# A nanobody against acylphosphatase, side chain by side chain

The starting design is a 118-residue nanobody that sits against a largely helical patch of an acylphosphatase from Nevskiaceae, with its CDR2 loop supplying most of the contact. All structures and binding effects here are computed estimates, untested by experiment.

Target sequence: MSKSYRFVVTGRVQGVFFRRATQQRALQAGLDGWVRNRTDGAVEGRVCAADAAALDAFRTWLLRGPDRAQVQALQWEDCEDHLEPGFEVRG

Starting nanobody: QVQLVESGGGLVQPGGSLRLSCAASGFTFRDSLMTWVRQAPGKGPEWIAVIWREVSYTRTDSTKGRFTISRDNAKNTLYLQMTSLKPEDTALYYCAKLDAAGLGIEYRGPGTQVTVSS

A model of the two together, with the target as the first chain:
């Protein structure tokens, strides 16, 4: 039972080290997935783990983001993506 | 020095509404991760919703659409608006300040009892 989620973070979230901070947080928590910047200014990604508590903590961290970020909204939805081990920054 | 004090609980009929309040002191309230947790007899704690500044989400599917977390930073107060209450919502409700990582509770209040019964 691993669970996978797709997420989209909007606000002042690009150019503030969001993707790298997200990767570091995910690796520290043992989460698999990826994160990338969207052309519309959002940050999006996928995250997967068997540990529900780790996923909840990651979701909560995304509300805040890194210190320079100003998150306005967080979308978080179940998904069925197959994710390779590790957490990467994609474009 | 940190204090969290809940109020607004009580006995309410099914379908009713309540607004819980949590008065906070002893920390910088506007820059805190806050949550409401409920504890029903014989069950583990259930984290209902989380709020950071003006951004929030509901963690518990059974309360989604019925319970809304909000805050008033000028009054150092956290709220839980509850509507369409059901008997299974009967529990001790307490507010809590989360650690910066969002992993655990740093401080909690004593709670306020909500009992939904006809």
């Amino acid at each position: 039972m691993s669970k996978s989620y797709r997420f989209v973070v909007t606000g002042r979230v690009q150019g503030v080290f969001f993707r790298r901070a997200t990767q570091q947080r995910a690796l520290q928590a043992g989460l698999d997935g990826w994160v990338r910047n969207r052309t519309d200014g959002a940050v999006e990604g996928r995250v997967c783990a068997a540990d529900a508590a780790a996923l909840d903590a990651f979701r909560t961290w995304l509300l805040r983001g890194p210190d320079r970020a100003q998150v306005q909204a967080l979308q978080w939805e179940d998904c069925e993506d197959h994710l390779e081990p590790g957490f990467e920054v994609r474009g | 020095q940190v204090q969290l004090v809940e109020s607004g609980g009580g006995l309410v009929q099914p379908g009713g509404s309540l607004r819980l309040s949590c008065a906070a002191s002893g920390f910088t309230f506007r820059d805190s991760l806050m949550t409401w947790v409920r504890q029903a007899p014989g069950k583990g704690p259930e984290w209902i919703a989380v709020i950071w500044r003006e951004v929030s989400y509901t963690r518990t599917d059974s309360t989604k659409g019925r319970f809304t977390i909000s805050r008033d930073n000028a009054k150092n107060t956290l709220y839980l608006q509850m509507t369409s209450l059901k008997p299974e919502d009967t529990a001790l409700y307490y507010c809590a300040k989360l650690d910066a990582a969002g992993l655990g509770i740093e401080y909690r209040g004593p709670g306020t009892q909500v009992t939904v019964s006809s």

Numbering runs sequentially along each chain, without an antibody scheme. The binder's Val50, Trp52, Val55 and Tyr57 gather around target Leu63, and Tyr57 also hydrogen-bonds to target Thr60 and the Asp56 backbone. Binder Leu33 rests on that threonine, while binder Arg59 forms a salt bridge with the aspartate. In CDR3, the backbones of Ala100 and Ala101 hydrogen-bond to target Arg64 and Arg25, respectively.

Each candidate is built from and compared with the reference, the best design so far.

## CDR2 and the helix carrying target Leu63

The first candidate, V55I/Y57F, leaves predicted affinity about as it is, so the starting design remains the reference. Binder Ile55 still touches target Leu63 and Gln72, trading Ala73 for Val71. Phe57 keeps the tyrosine's packing without its hydrogen bonds, and binder Ala100 loses its backbone bond. Either those bonds add little or the larger isoleucine compensates.

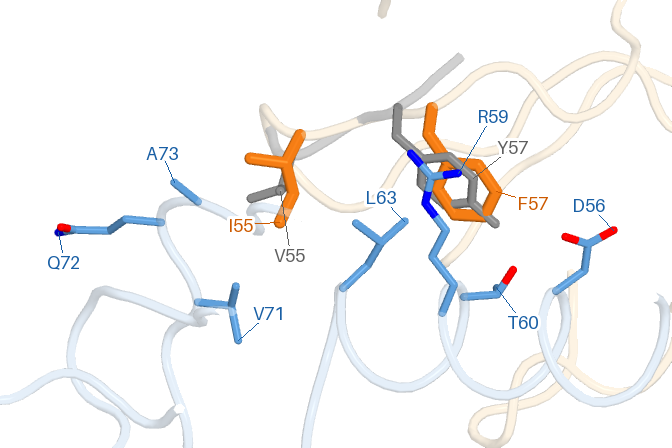
V55I and Y57F near target Asp56, Thr60, Leu63 and Val71, with old side chains gray, new ones orange and target residues blue. In every panel, a dashed line is a polar contact in that particular model; only those that persist from model to model count as bonds in the text.

In the Y57Q/R59T/G102L variant, the binder's modelled hold is weaker. It gives up the ring lying against the target helix and the charge paired with target Asp56. No reliable pose emerges, so the new contacts are unknown.

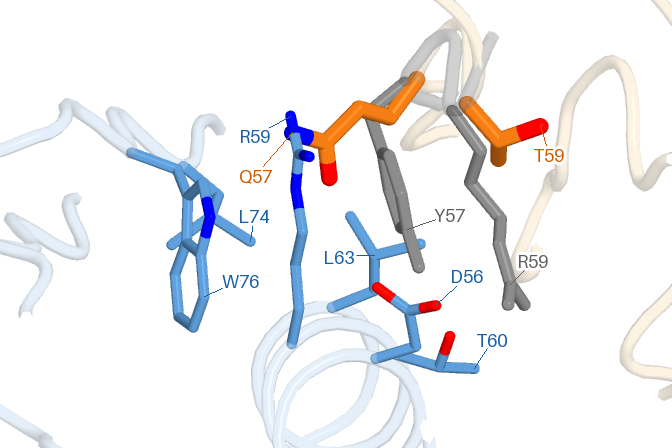
Y57Q and R59T laid onto the reference pose, near target Asp56, Arg59, Thr60 and Leu63.

The binder carrying W52A/Y57W/A101S is predicted to underperform the reference. Its placement is uncertain, but alanine could hardly cover target Leu63 and Arg64 as Trp52 does.

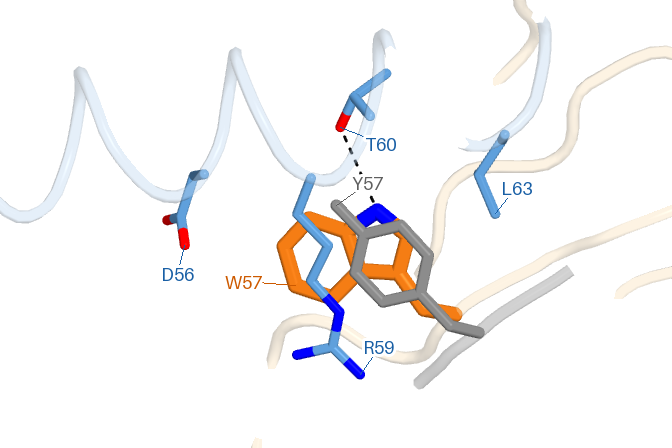
Y57W beside target Asp56, Arg59, Thr60 and Leu63.

With V50I/Y57G, computed affinity is diminished, and the binder finds no clear position. Isoleucine adds just one carbon at a site facing target Leu63, probably too little to offset the loss of a whole ring.

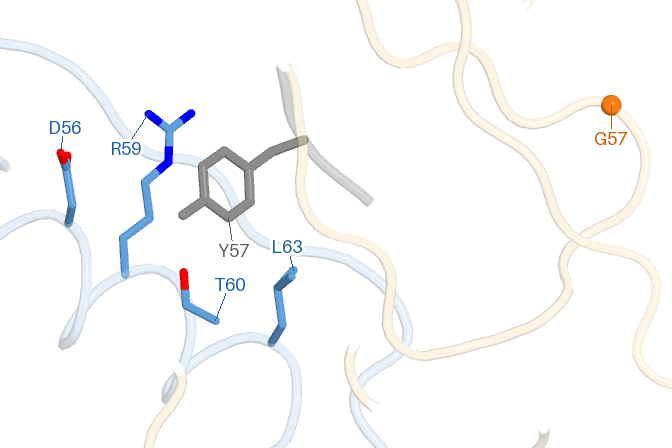
Y57G superimposed on the reference pose, with target Asp56, Arg59, Thr60 and Leu63.

For Y57R/R59Y/G102D, expected affinity falls. There is no dependable structure, though in the reference arrangement these replacements would put a positive charge beside target Arg59 and remove the salt bridge to target Asp56.

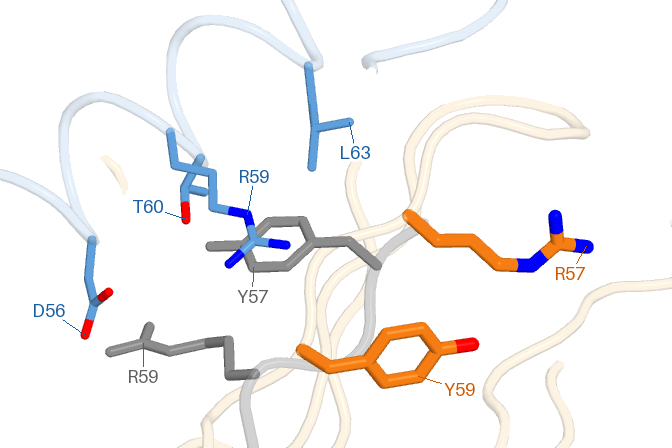
Y57R and R59Y near target Asp56, Arg59, Thr60 and Leu63.

S56I/Y57K weakens predicted binding and leaves the pose unresolved. Binder Ser56 only grazes target Leu63 in the reference. The lysine is perhaps the likelier problem, since it too would bring positive charge toward target Arg59.

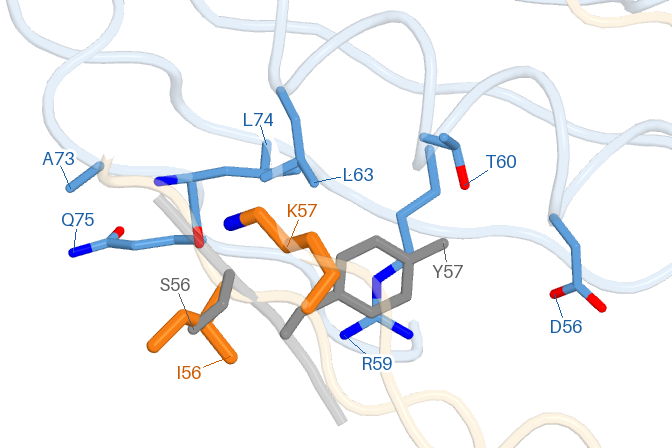
S56I and Y57K laid onto the reference pose, near target Arg59, Leu63, Ala73 and Leu74.

## Binder position 52 and target Arg64

In the W52D/Y57F/L103G variant, the modelled grip is weaker, with no trustworthy pose. Phe57 is tolerated alongside Ile55, so suspicion falls on the other replacements. Aspartate lacks tryptophan's broad surface for target Leu63 and Arg64, and glycine removes a side chain that brushes target Arg25 and Ala57.

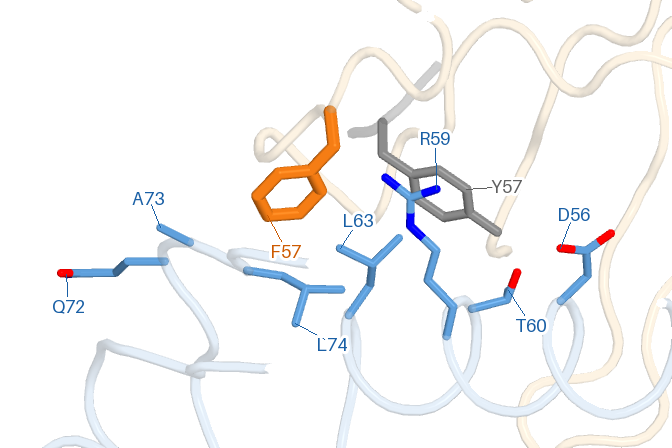
Y57F among target Asp56, Arg59, Thr60 and Leu63.

The candidate carrying W52K/T58Q is expected to bind less well than the reference, which is still the starting design. Its geometry is unsettled, but lysine would replace aromatic packing with a like charge near target Arg64. Binder Thr58 has little contact to lose.

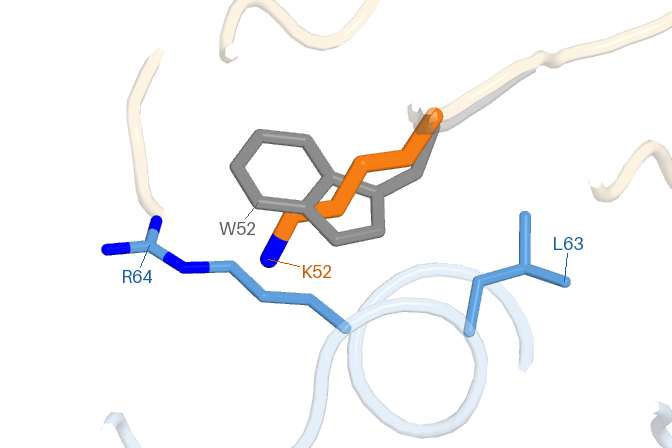
W52K placed on the reference pose, beside target Leu63 and Arg64.

## Around target Arg59 and Arg25

With Y57D/A101N, predicted affinity is greatly improved, and this candidate becomes the reference. Binder Asp57 forms a salt bridge with target Arg59 while still touching Leu63, and binder Asn101 packs against and hydrogen-bonds to target Arg25.

The neighbours adjust too. The backbone of binder Thr58 gains a hydrogen bond to target Arg59. The binder's own Arg59 leaves target Asp56 and lies against target Arg59, despite their like charges. The new carboxylate plausibly makes that pairing tolerable, although the two replacements' contributions cannot be separated.

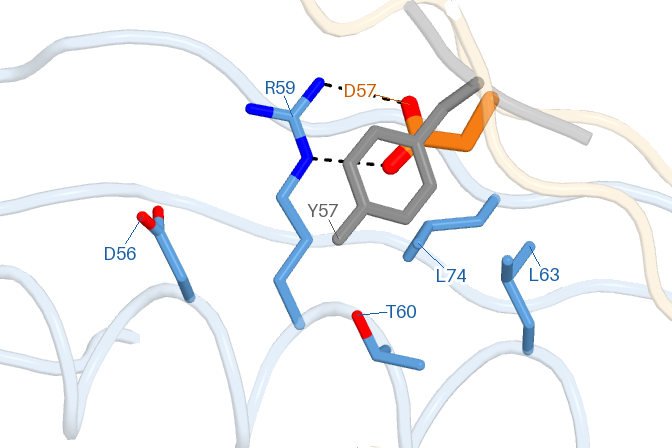
Y57D with target Asp56, Arg59, Thr60, Leu63 and Leu74.

For W52Y/T58Y, computed affinity rises, and both replacements are carried forward. Binder Tyr52 covers target Leu63 and Arg64 as tryptophan does, and Tyr58 keeps the backbone bond to target Arg59. Binder Val55 slips off target Leu63, so the contacts offer no clear reason for the gain.

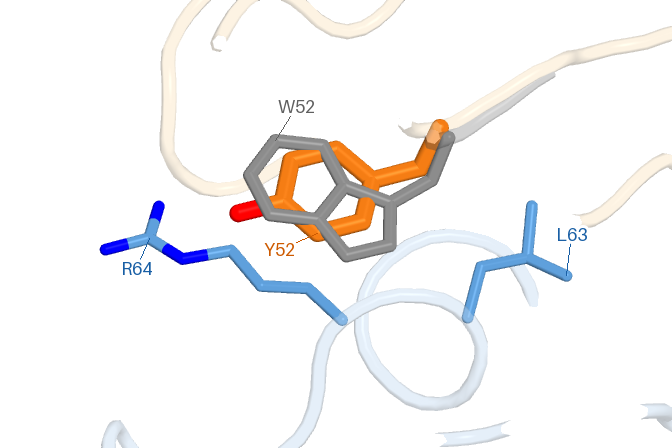
W52Y beside target Leu63 and Arg64.

D57F/Y58T/N101D sharply weakens predicted affinity. Binder Phe57 lies against target Arg59, Thr60 and Leu63 but cannot form a salt bridge. Position 58 loses its backbone bond, and binder Arg59 loses a hydrogen bond to target Thr60. A new salt bridge from Asp101 to target Arg25 apparently cannot make up the difference.

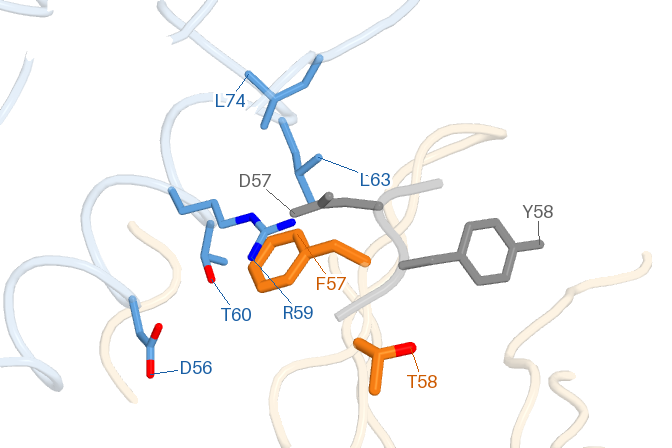
D57F and Y58T near target Arg59, Thr60 and Leu63.

In the D57F/G102T variant, the modelled hold is far weaker. The salt bridge and backbone bond to target Arg59 vanish again, and binder Leu33 leaves target Thr60. Thr102 only skims target Arg25, while binder Tyr52 gains a hydrogen bond to target Arg64. Two large losses sharing D57F suggest that the network around the aspartate matters more than such gains elsewhere.

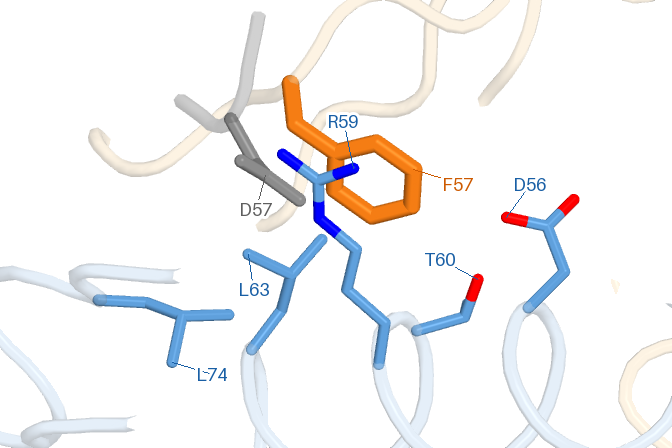
D57F among target Asp56, Arg59, Thr60, Leu63 and Leu74.

The binder carrying R59Y/L98M is predicted to fall far short of the reference, and it has no reliable pose. Removing binder Arg59 might ease repulsion, but it also removes a side chain that packs against target Arg59 and bonds to Thr60. Methionine, replacing a leucine at the edge of that threonine, may share the blame.

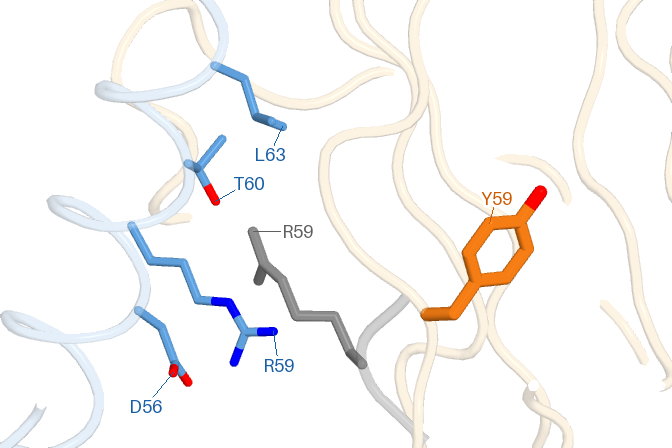
R59Y laid onto the reference pose, near target Asp56, Arg59, Thr60 and Leu63.

## CDR3 and the ring over target Leu63

With Y52W/N101A/G102S, expected affinity is improved, making this the new reference. Binder Trp52 keeps the packing against target Leu63 and Arg64. Ala101 gives up the hydrogen bond to target Arg25, and Ser102 makes only glancing contact. Meanwhile binder Val55 returns to target Leu63, and binder Leu103 settles against target Thr60 and Trp61. This added nonpolar packing may outweigh the lost bond.

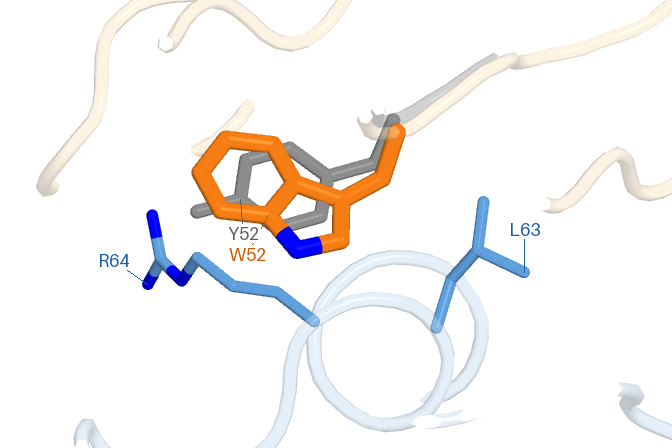
Y52W beside target Leu63 and Arg64.

For W52F/L98Q, computed affinity falls steeply. Binder Phe52 still meets target Leu63 and Arg64, and Gln98 grazes target Thr60 as leucine does, so the contacts do not explain the drop. A smaller ring or a polar residue at the base of CDR3 could each contribute.

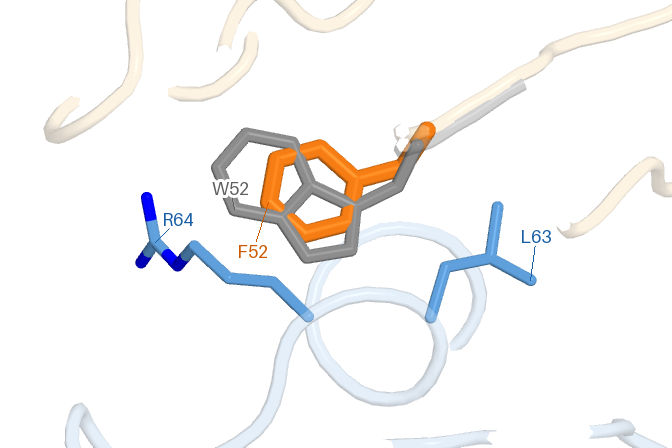
W52F beside target Leu63 and Arg64.

W52D/D57F greatly weakens predicted binding, and no convincing pose remains. The loop still offers a ring and an acid, but in exchanged places, which probably costs both the cover over target Leu63 and the salt bridge to target Arg59.

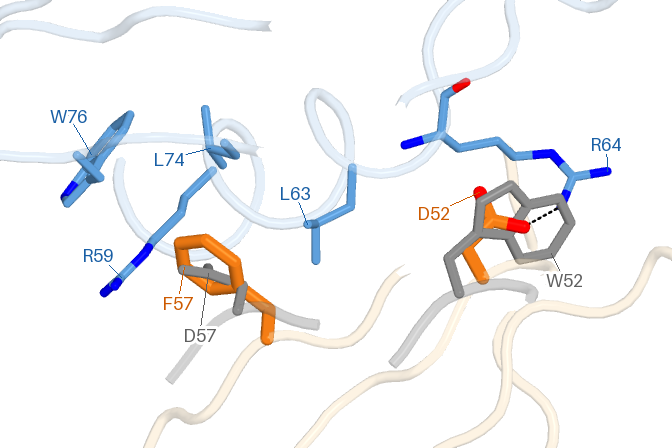
W52D and D57F near target Arg59, Leu63 and Arg64.

## What this surface asks of a binder

The best design overall is the Y52W/N101A/G102S candidate, predicted to bind far better than the start. Positions 52 and 101 are back to their starting residues, leaving Y57D/T58Y/G102S as the net change.

Final nanobody: QVQLVESGGGLVQPGGSLRLSCAASGFTFRDSLMTWVRQAPGKGPEWIAVIWREVSDYRTDSTKGRFTISRDNAKNTLYLQMTSLKPEDTALYYCAKLDAASLGIEYRGPGTQVTVSS

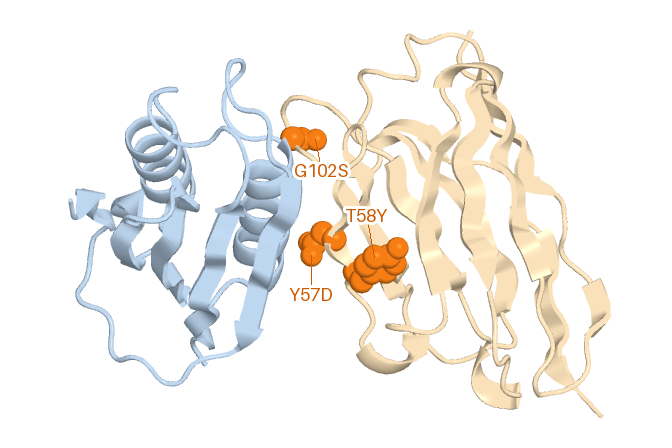
The whole final complex, with the target pale blue, the binder pale orange and the side chains that differ from the start as orange spheres.

Because replacements always come in groups, preferences at single positions are inferences. The predictions favor aspartate at binder position 57 facing target Arg59, supported by a backbone hydrogen bond from position 58 and an arginine at 59 that reaches target Thr60. Around target Leu63 they favor a nonpolar cluster of binder Val50, Val55 and a large aromatic at 52, either tryptophan or tyrosine. Binder Leu33 and Leu103 add packing around target Thr60, and the Ala100 backbone holds target Arg64, whereas a bond to target Arg25 appears dispensable.

The predictions disfavor candidates with small or charged residues at binder position 52, a positive charge at 57, or phenylalanine in place of Asp57. The pairs W52F/L98Q and R59Y/L98M are also best avoided.